The nanobody covered a mixed surface on its target, a bacterial nucleotidyltransferase family protein. Hydrophobic side chains from helices and loops lay beside a beta strand with accessible backbone, and charged residues, mostly acidic, bordered the patch. Every structure and effect described here was computed, and none was confirmed by experiment.

Target sequence: MVENLNKKGLQNTLKYRIITNMNIQTITALEKALKDENILKKYNLEKIGIFGSFARGEKANDIDFYIDLENYNINNLINLKKDLEKITEKEVDIMIKKYANPIVLYRAQKDMKYVTQ

Starting nanobody: QVQLQESGGGLVQAGGSLRLSCAASGRIFSDYYIGWFRQAPGKEREFVATILWSDGSTYYTDSVKGRFTISRDNAKNTVYLQMNSLKPDDTAVYYCAARNMFQGRMRRAEYYQYWGQGTQVTVSS

Numbering is sequential along each chain and follows no antibody scheme. At the start, the binder's CDR3 loop made most of the contacts. Its Phe102 lay against target Leu77, Ile94, Ile96 and Tyr99, while its Arg105 and Arg107 formed salt bridges with target Asp64 and Glu91, respectively. All changes below were made in the binder, each on the best design so far.

## Step 1: Positions 100, 102 and 104

Changing Asn100 to Ser, Phe102 to Leu and Gly104 to Thr was predicted to weaken binding. The shorter Ser100 lost target Tyr99. Leu102 touched target Tyr72 and Tyr99 but gave up Leu77, Ile94 and Ile96, including the backbone hydrogen bond to Ile96. A new hydrogen bond from Thr104 to target Asp64 apparently did not compensate.

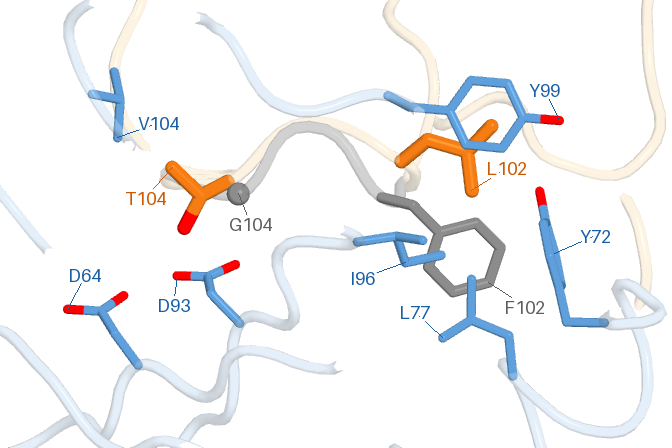
Phe102 to Leu and Gly104 to Thr near target Asp64, Tyr72 and Ile96, with old side chains gray, new ones orange and target residues blue. These views use one predicted model apiece and draw its polar contacts as dashes; the text follows the consensus of the predictions, so the two can differ.

## Step 2: Positions 54 and 113

With Ser54 to Gly and Gln113 to Lys, predicted affinity rose, and both changes were kept. Ser54 had only grazed target Ile78, and neither new residue made a lasting contact. The benefit may have been indirect: binder Gly104 gained a backbone hydrogen bond with target Ile94, and binder Asp55 and Tyr59 settled against target Ile78 and Lys81, although Asp55 lost its salt bridge to target Lys82.

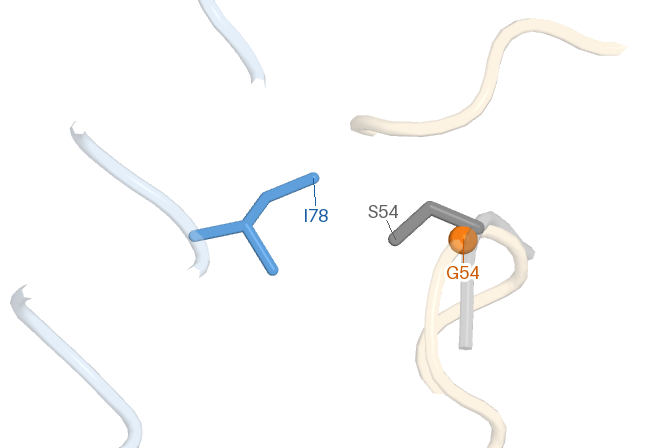
Ser54 to Gly beside target Ile78.

## Step 3: Positions 31, 52, 59 and 111

Asp31 to Ile, Leu52 to Ile, Tyr59 to Glu and Tyr111 to Arg lowered predicted affinity sharply. The variant could not be placed reliably. Tyr59 had contacted target Lys81, Glu85 and Glu91, so a glutamate there may have been repelled by the two acids.

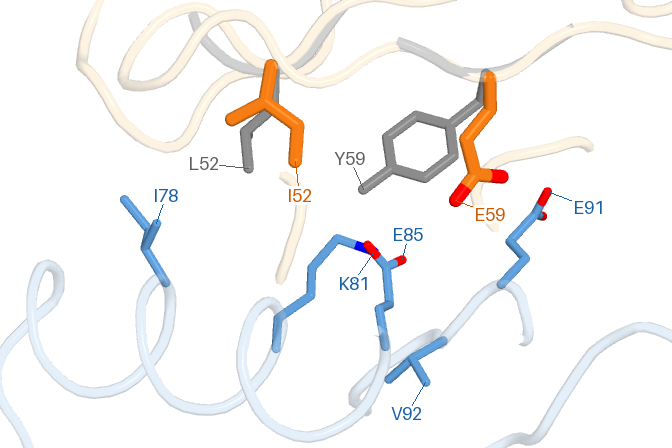
Tyr59 to Glu and Leu52 to Ile, laid onto the earlier design's pose, near target Ile78, Lys81, Glu85 and Glu91.

## Step 4: Positions 55 and 111

Changing Asp55 to Arg and Tyr111 to Gln was predicted to weaken binding. Arg55 still touched target Ile78 and traded contact with Lys82 for a hydrogen bond to Asn79. Gln111 only brushed target Asn101, where the ring had rested, and the backbone bond from binder Gly104 to target Ile94 disappeared.

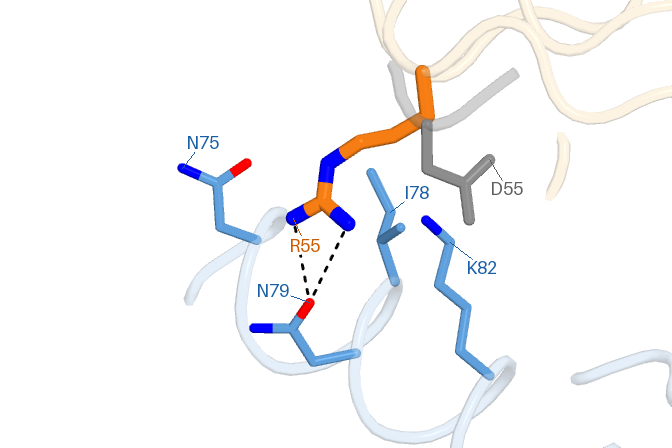
Asp55 to Arg near target Ile78, Asn79 and Lys82.

## Step 5: Positions 31, 33 and 105

After Asp31 to Leu, Tyr33 to Lys and Arg105 to Phe, predicted affinity fell steeply. Leu31 reached target Ile78 as well as Ile74, Phe105 met target Phe51 and Val104, and position 33 exchanged a hydrogen bond to target Lys81 for a salt bridge to Asp93. These plausible pairings may have been outweighed by the packing that binder Asp55 and Tyr59 lost.

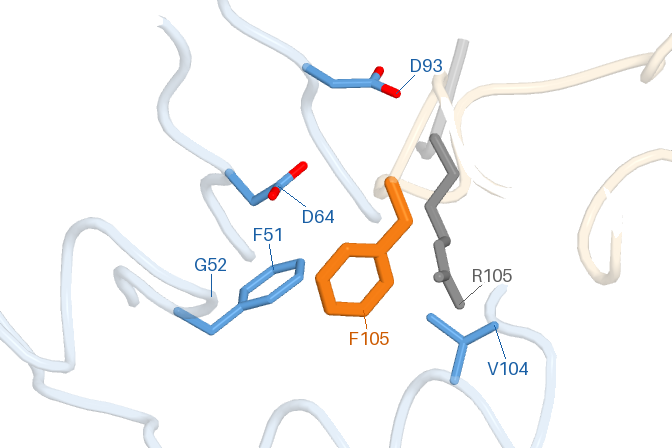
Arg105 to Phe near target Phe51, Asp64 and Val104.

## Step 6: Positions 31, 55, 59 and 107

Asp31 to Lys, Asp55 to Gly, Tyr59 to Phe and Arg107 to Lys were predicted to weaken binding greatly. No dependable structure emerged. The changes removed the Tyr59 hydroxyl, the likely source of hydrogen bonds to target Lys81 and Glu85, and shortened the side chain paired with target Glu91.

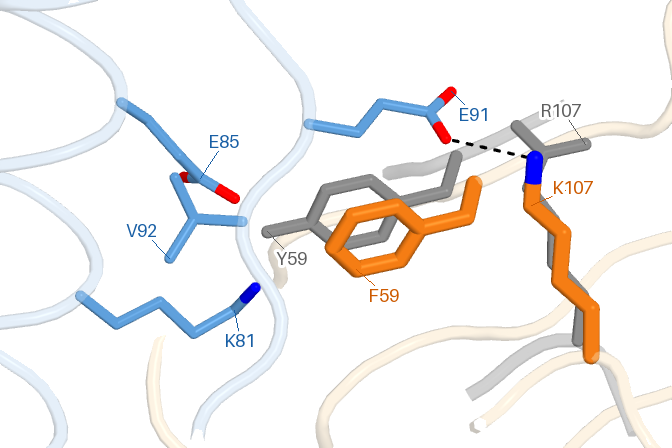
Tyr59 to Phe and Arg107 to Lys near target Lys81, Glu85 and Glu91.

## Step 7: Positions 30, 54 and 103

Ser30 to Asp, Gly54 to Ile and Gln103 to Ala were predicted to strengthen binding and were carried forward. Asp30 and Ile54 held no steady contact, while the small Ala103 still lay against target Tyr99. Binder Asn100, Phe102 and Arg105 gained packing with target Tyr99, Ile94 and Asp64, respectively. A closer CDR3 fit perhaps outweighed the hydrogen bonds lost at target Lys81.

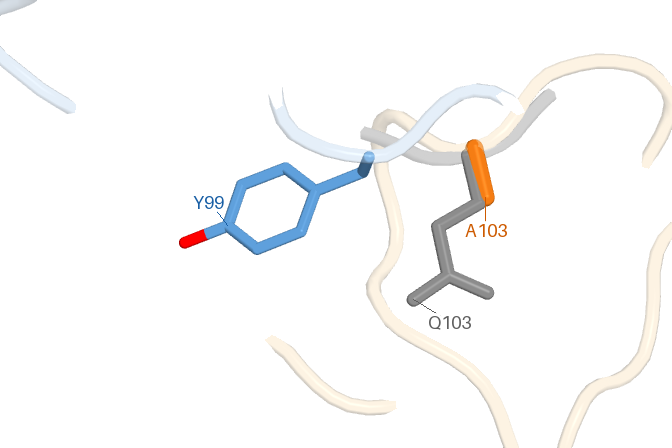
Gln103 to Ala beside target Tyr99.

## Step 8: Positions 104, 105 and 106

With Gly104 to Met, Arg105 to Lys and Met106 to Arg, predicted affinity fell sharply. The binder's placement became uncertain. Gly104 and Met106 had made backbone hydrogen bonds to target Ile94 and Asp93, and a bulky residue at 104 may have obstructed that close approach.

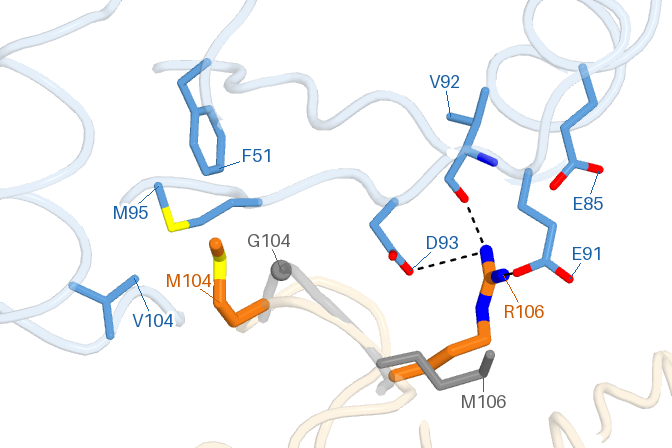
Met106 to Arg and Gly104 to Met near target Glu91, Asp93 and Met95.

## Step 9: Positions 31, 100, 104 and 105

Asp31 to Thr, Asn100 to His, Gly104 to Pro and Arg105 to Thr brought a large fall in predicted affinity. Pro104 touched target Phe51, Met95 and Val104, but the backbone bond to Ile94 was gone, possibly because proline lacks an amide hydrogen. Neutral Thr105 could not retain the salt bridge to target Asp64, and His100 lost target Tyr99.

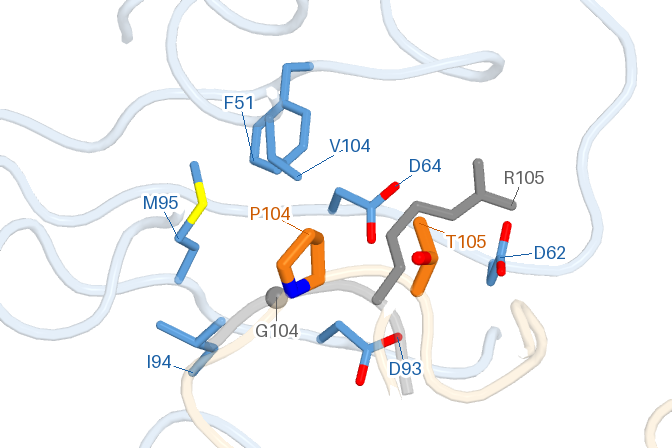
Gly104 to Pro and Arg105 to Thr near target Phe51, Asp64, Ile94 and Met95.

## Step 10: Positions 102, 104, 105 and 111

Changing Phe102 to Tyr, Gly104 to Asn, Arg105 to Lys and Tyr111 to Asp was predicted to weaken binding severely. The modelled complex was too uncertain to interpret. Phe102 had nestled among target Tyr72, Leu77, Ile94 and Ile96, and Tyr111 against target Val104, so added polarity may have suited these surfaces poorly.

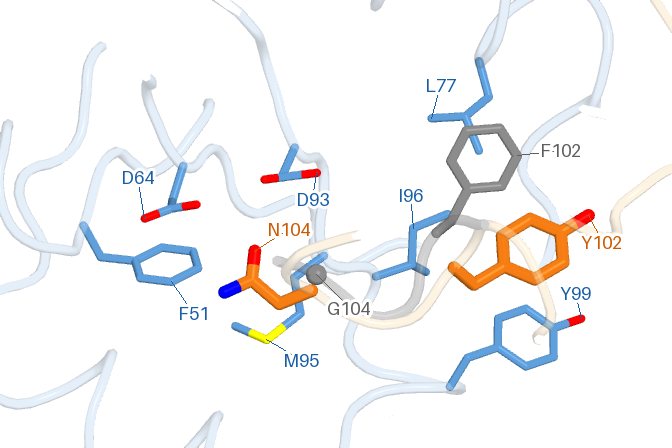
Phe102 to Tyr and Gly104 to Asn near target Leu77, Asp93 and Ile96.

## Step 11: Positions 29, 54, 57 and 99

After Phe29 to Asp, Ile54 to Gly, Ser57 to Thr and Arg99 to Thr, predicted affinity rose, making this the best design so far. None of these positions steadily touched the target before or after. Binder Met106 gained packing against target Glu91, while backbone bonds to target Asp93 and Ile94 were lost. The contacts did not explain the gain.

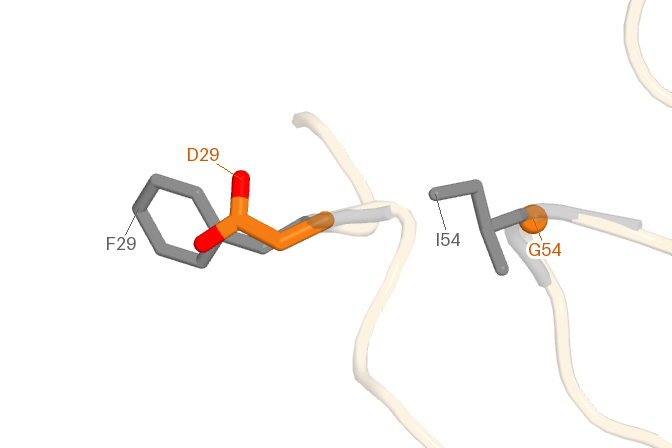
Ile54 to Gly and Phe29 to Asp, with no target residue close enough to draw.

## Step 12: Positions 102 and 105

Phe102 to Leu and Arg105 to Thr lowered predicted affinity. This time leucine kept the ring's partners and added target Ile74. Thr105 hydrogen-bonded to target Asp93 but lost Phe51 and the salt bridge to Asp64. That loss seemed the likelier cause, although neither change was tested alone.

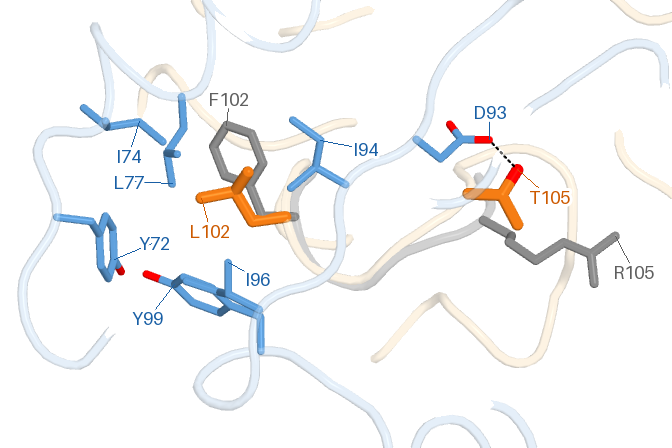
Phe102 to Leu and Arg105 to Thr near target Ile74, Leu77, Asp93 and Ile96.

## Step 13: Positions 59, 100 and 105

Tyr59 to Asn, Asn100 to Asp and Arg105 to Lys were predicted to weaken binding greatly. Asn59 no longer reached target Glu91, while Asp100 stayed on target Tyr99. Lys105 formed salt bridges with target Asp62 and Asp64 but left Phe51, suggesting that charge might not replace the packing of arginine's flat guanidinium group.

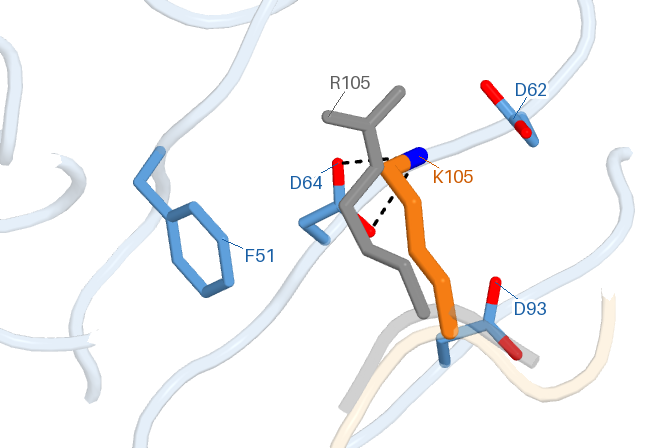
Arg105 to Lys near target Phe51, Asp62, Asp64 and Asp93.

## Step 14: Positions 102, 105, 106 and 111

With Phe102 to Leu, Arg105 to Lys, Met106 to Leu and Tyr111 to Phe, predicted affinity fell steeply. Leu102 and Phe111 retained the earlier partners. However, Lys105 again lost target Phe51, Leu106 traded packing against target Glu91 for a backbone bond to Asp93, and binder Glu110 left target Val104. Small packing losses may have added up.

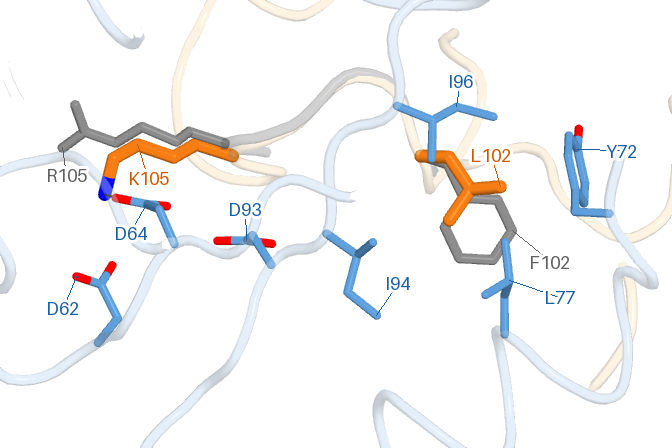
Phe102 to Leu and Arg105 to Lys near target Asp62, Asp64, Leu77 and Ile96.

## Step 15: Positions 103 and 106

Changing Ala103 to Gln and Met106 to Arg was predicted to weaken binding sharply. Yet Gln103 added a hydrogen bond to the backbone of target Tyr99, and Arg106 formed salt bridges with target Glu85, Glu91 and Asp93. Repulsion from nearby target Lys81, or the cost of stripping water from polar groups, may have outweighed these gains.

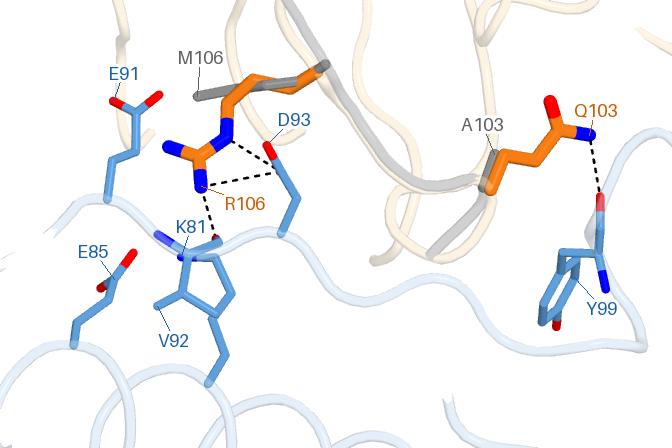
Met106 to Arg and Ala103 to Gln near target Lys81, Glu85, Glu91, Asp93 and Tyr99.

## Step 16: Positions 59 and 111

Tyr59 to Asn and Tyr111 to Arg produced a large fall in predicted affinity. Asn59 again lost target Glu91. Arg111 still touched target Val104, but a charged side chain was probably a poorer partner for that nonpolar residue.

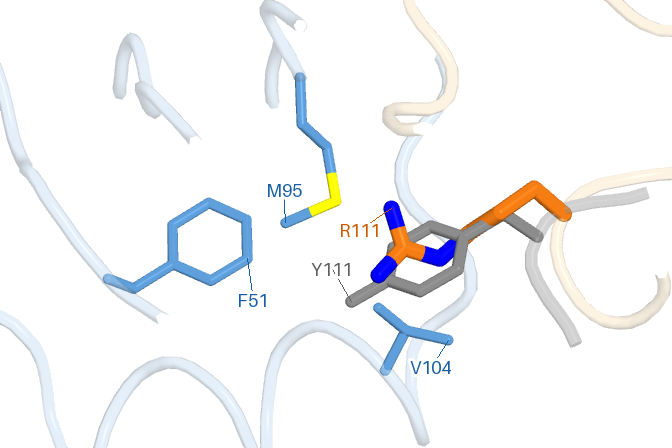
Tyr111 to Arg near target Phe51, Met95 and Val104.

## Step 17: Positions 107 and 111

Arg107 to Phe and Tyr111 to Phe were predicted to weaken binding greatly. Phe107 forfeited the salt bridge to target Glu91 and scarcely reached it, and binder Met106 lost the same partner. Phe111 stayed on target Val104, so the Glu91 contacts offered the readier explanation, though the missing hydroxyl may also have mattered.

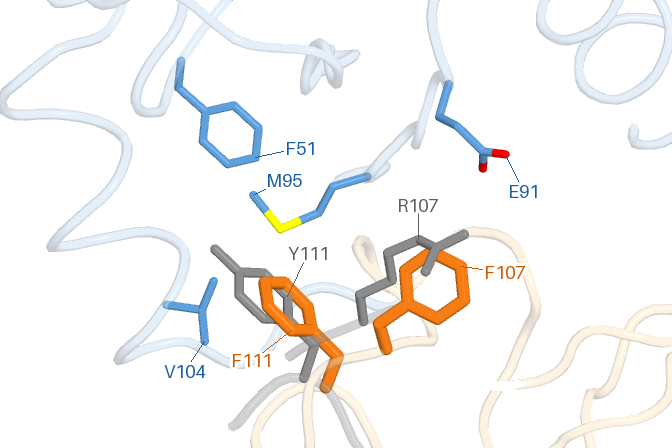
Tyr111 to Phe and Arg107 to Phe near target Glu91 and Val104.

## The resulting design and what the target favors

The best design overall came from step 11, with predicted binding far stronger than at the start. It carried Phe29 to Asp, Ser30 to Asp, Ser54 to Gly, Ser57 to Thr, Arg99 to Thr, Gln103 to Ala and Gln113 to Lys.

Final nanobody: QVQLQESGGGLVQAGGSLRLSCAASGRIDDDYYIGWFRQAPGKEREFVATILWGDGTTYYTDSVKGRFTISRDNAKNTVYLQMNSLKPDDTAVYYCAATNMFAGRMRRAEYYKYWGQGTQVTVSS

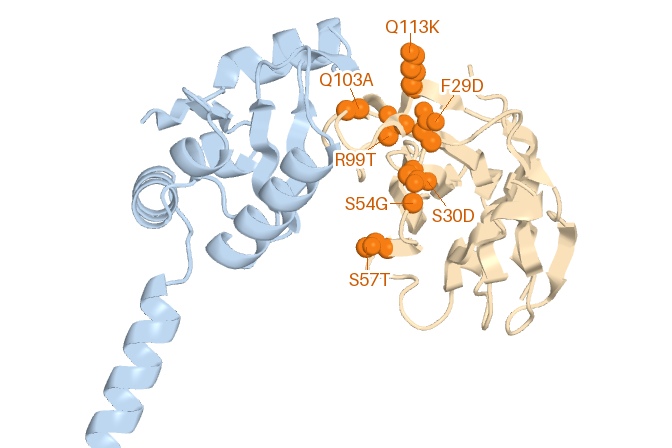
The whole final complex, with the target pale blue, the binder pale orange and side chains that differ from the start as orange spheres.

The final interface was confidently predicted and rested mainly on CDR3. The predictions favored hydrophobic Phe102 against target Tyr72, Leu77, Ile94 and Ile96, Met101 against target Ile78, and compact Asn100 and Ala103 against target Tyr99, followed by glycine at 104. They also favored two arginines: Arg105 for target Asp64 and Phe51, and Arg107 for target Glu91, where uncharged binder Tyr59 and Met106 added packing. At the edges, binder Asp31 met target Tyr72 and Ile74, and binder Glu110 and Tyr111 covered target Val104.

Because changes always came in groups, these preferences remain inferences. The predictions argued against enlarging binder Gly104, replacing either arginine even with lysine, putting a positive charge at 106, or exchanging the aromatic residues at 59, 102 and 111. They favored preserving this core and varying the positions around it, since extra salt bridges or hydrophobic contacts did not reliably raise predicted affinity.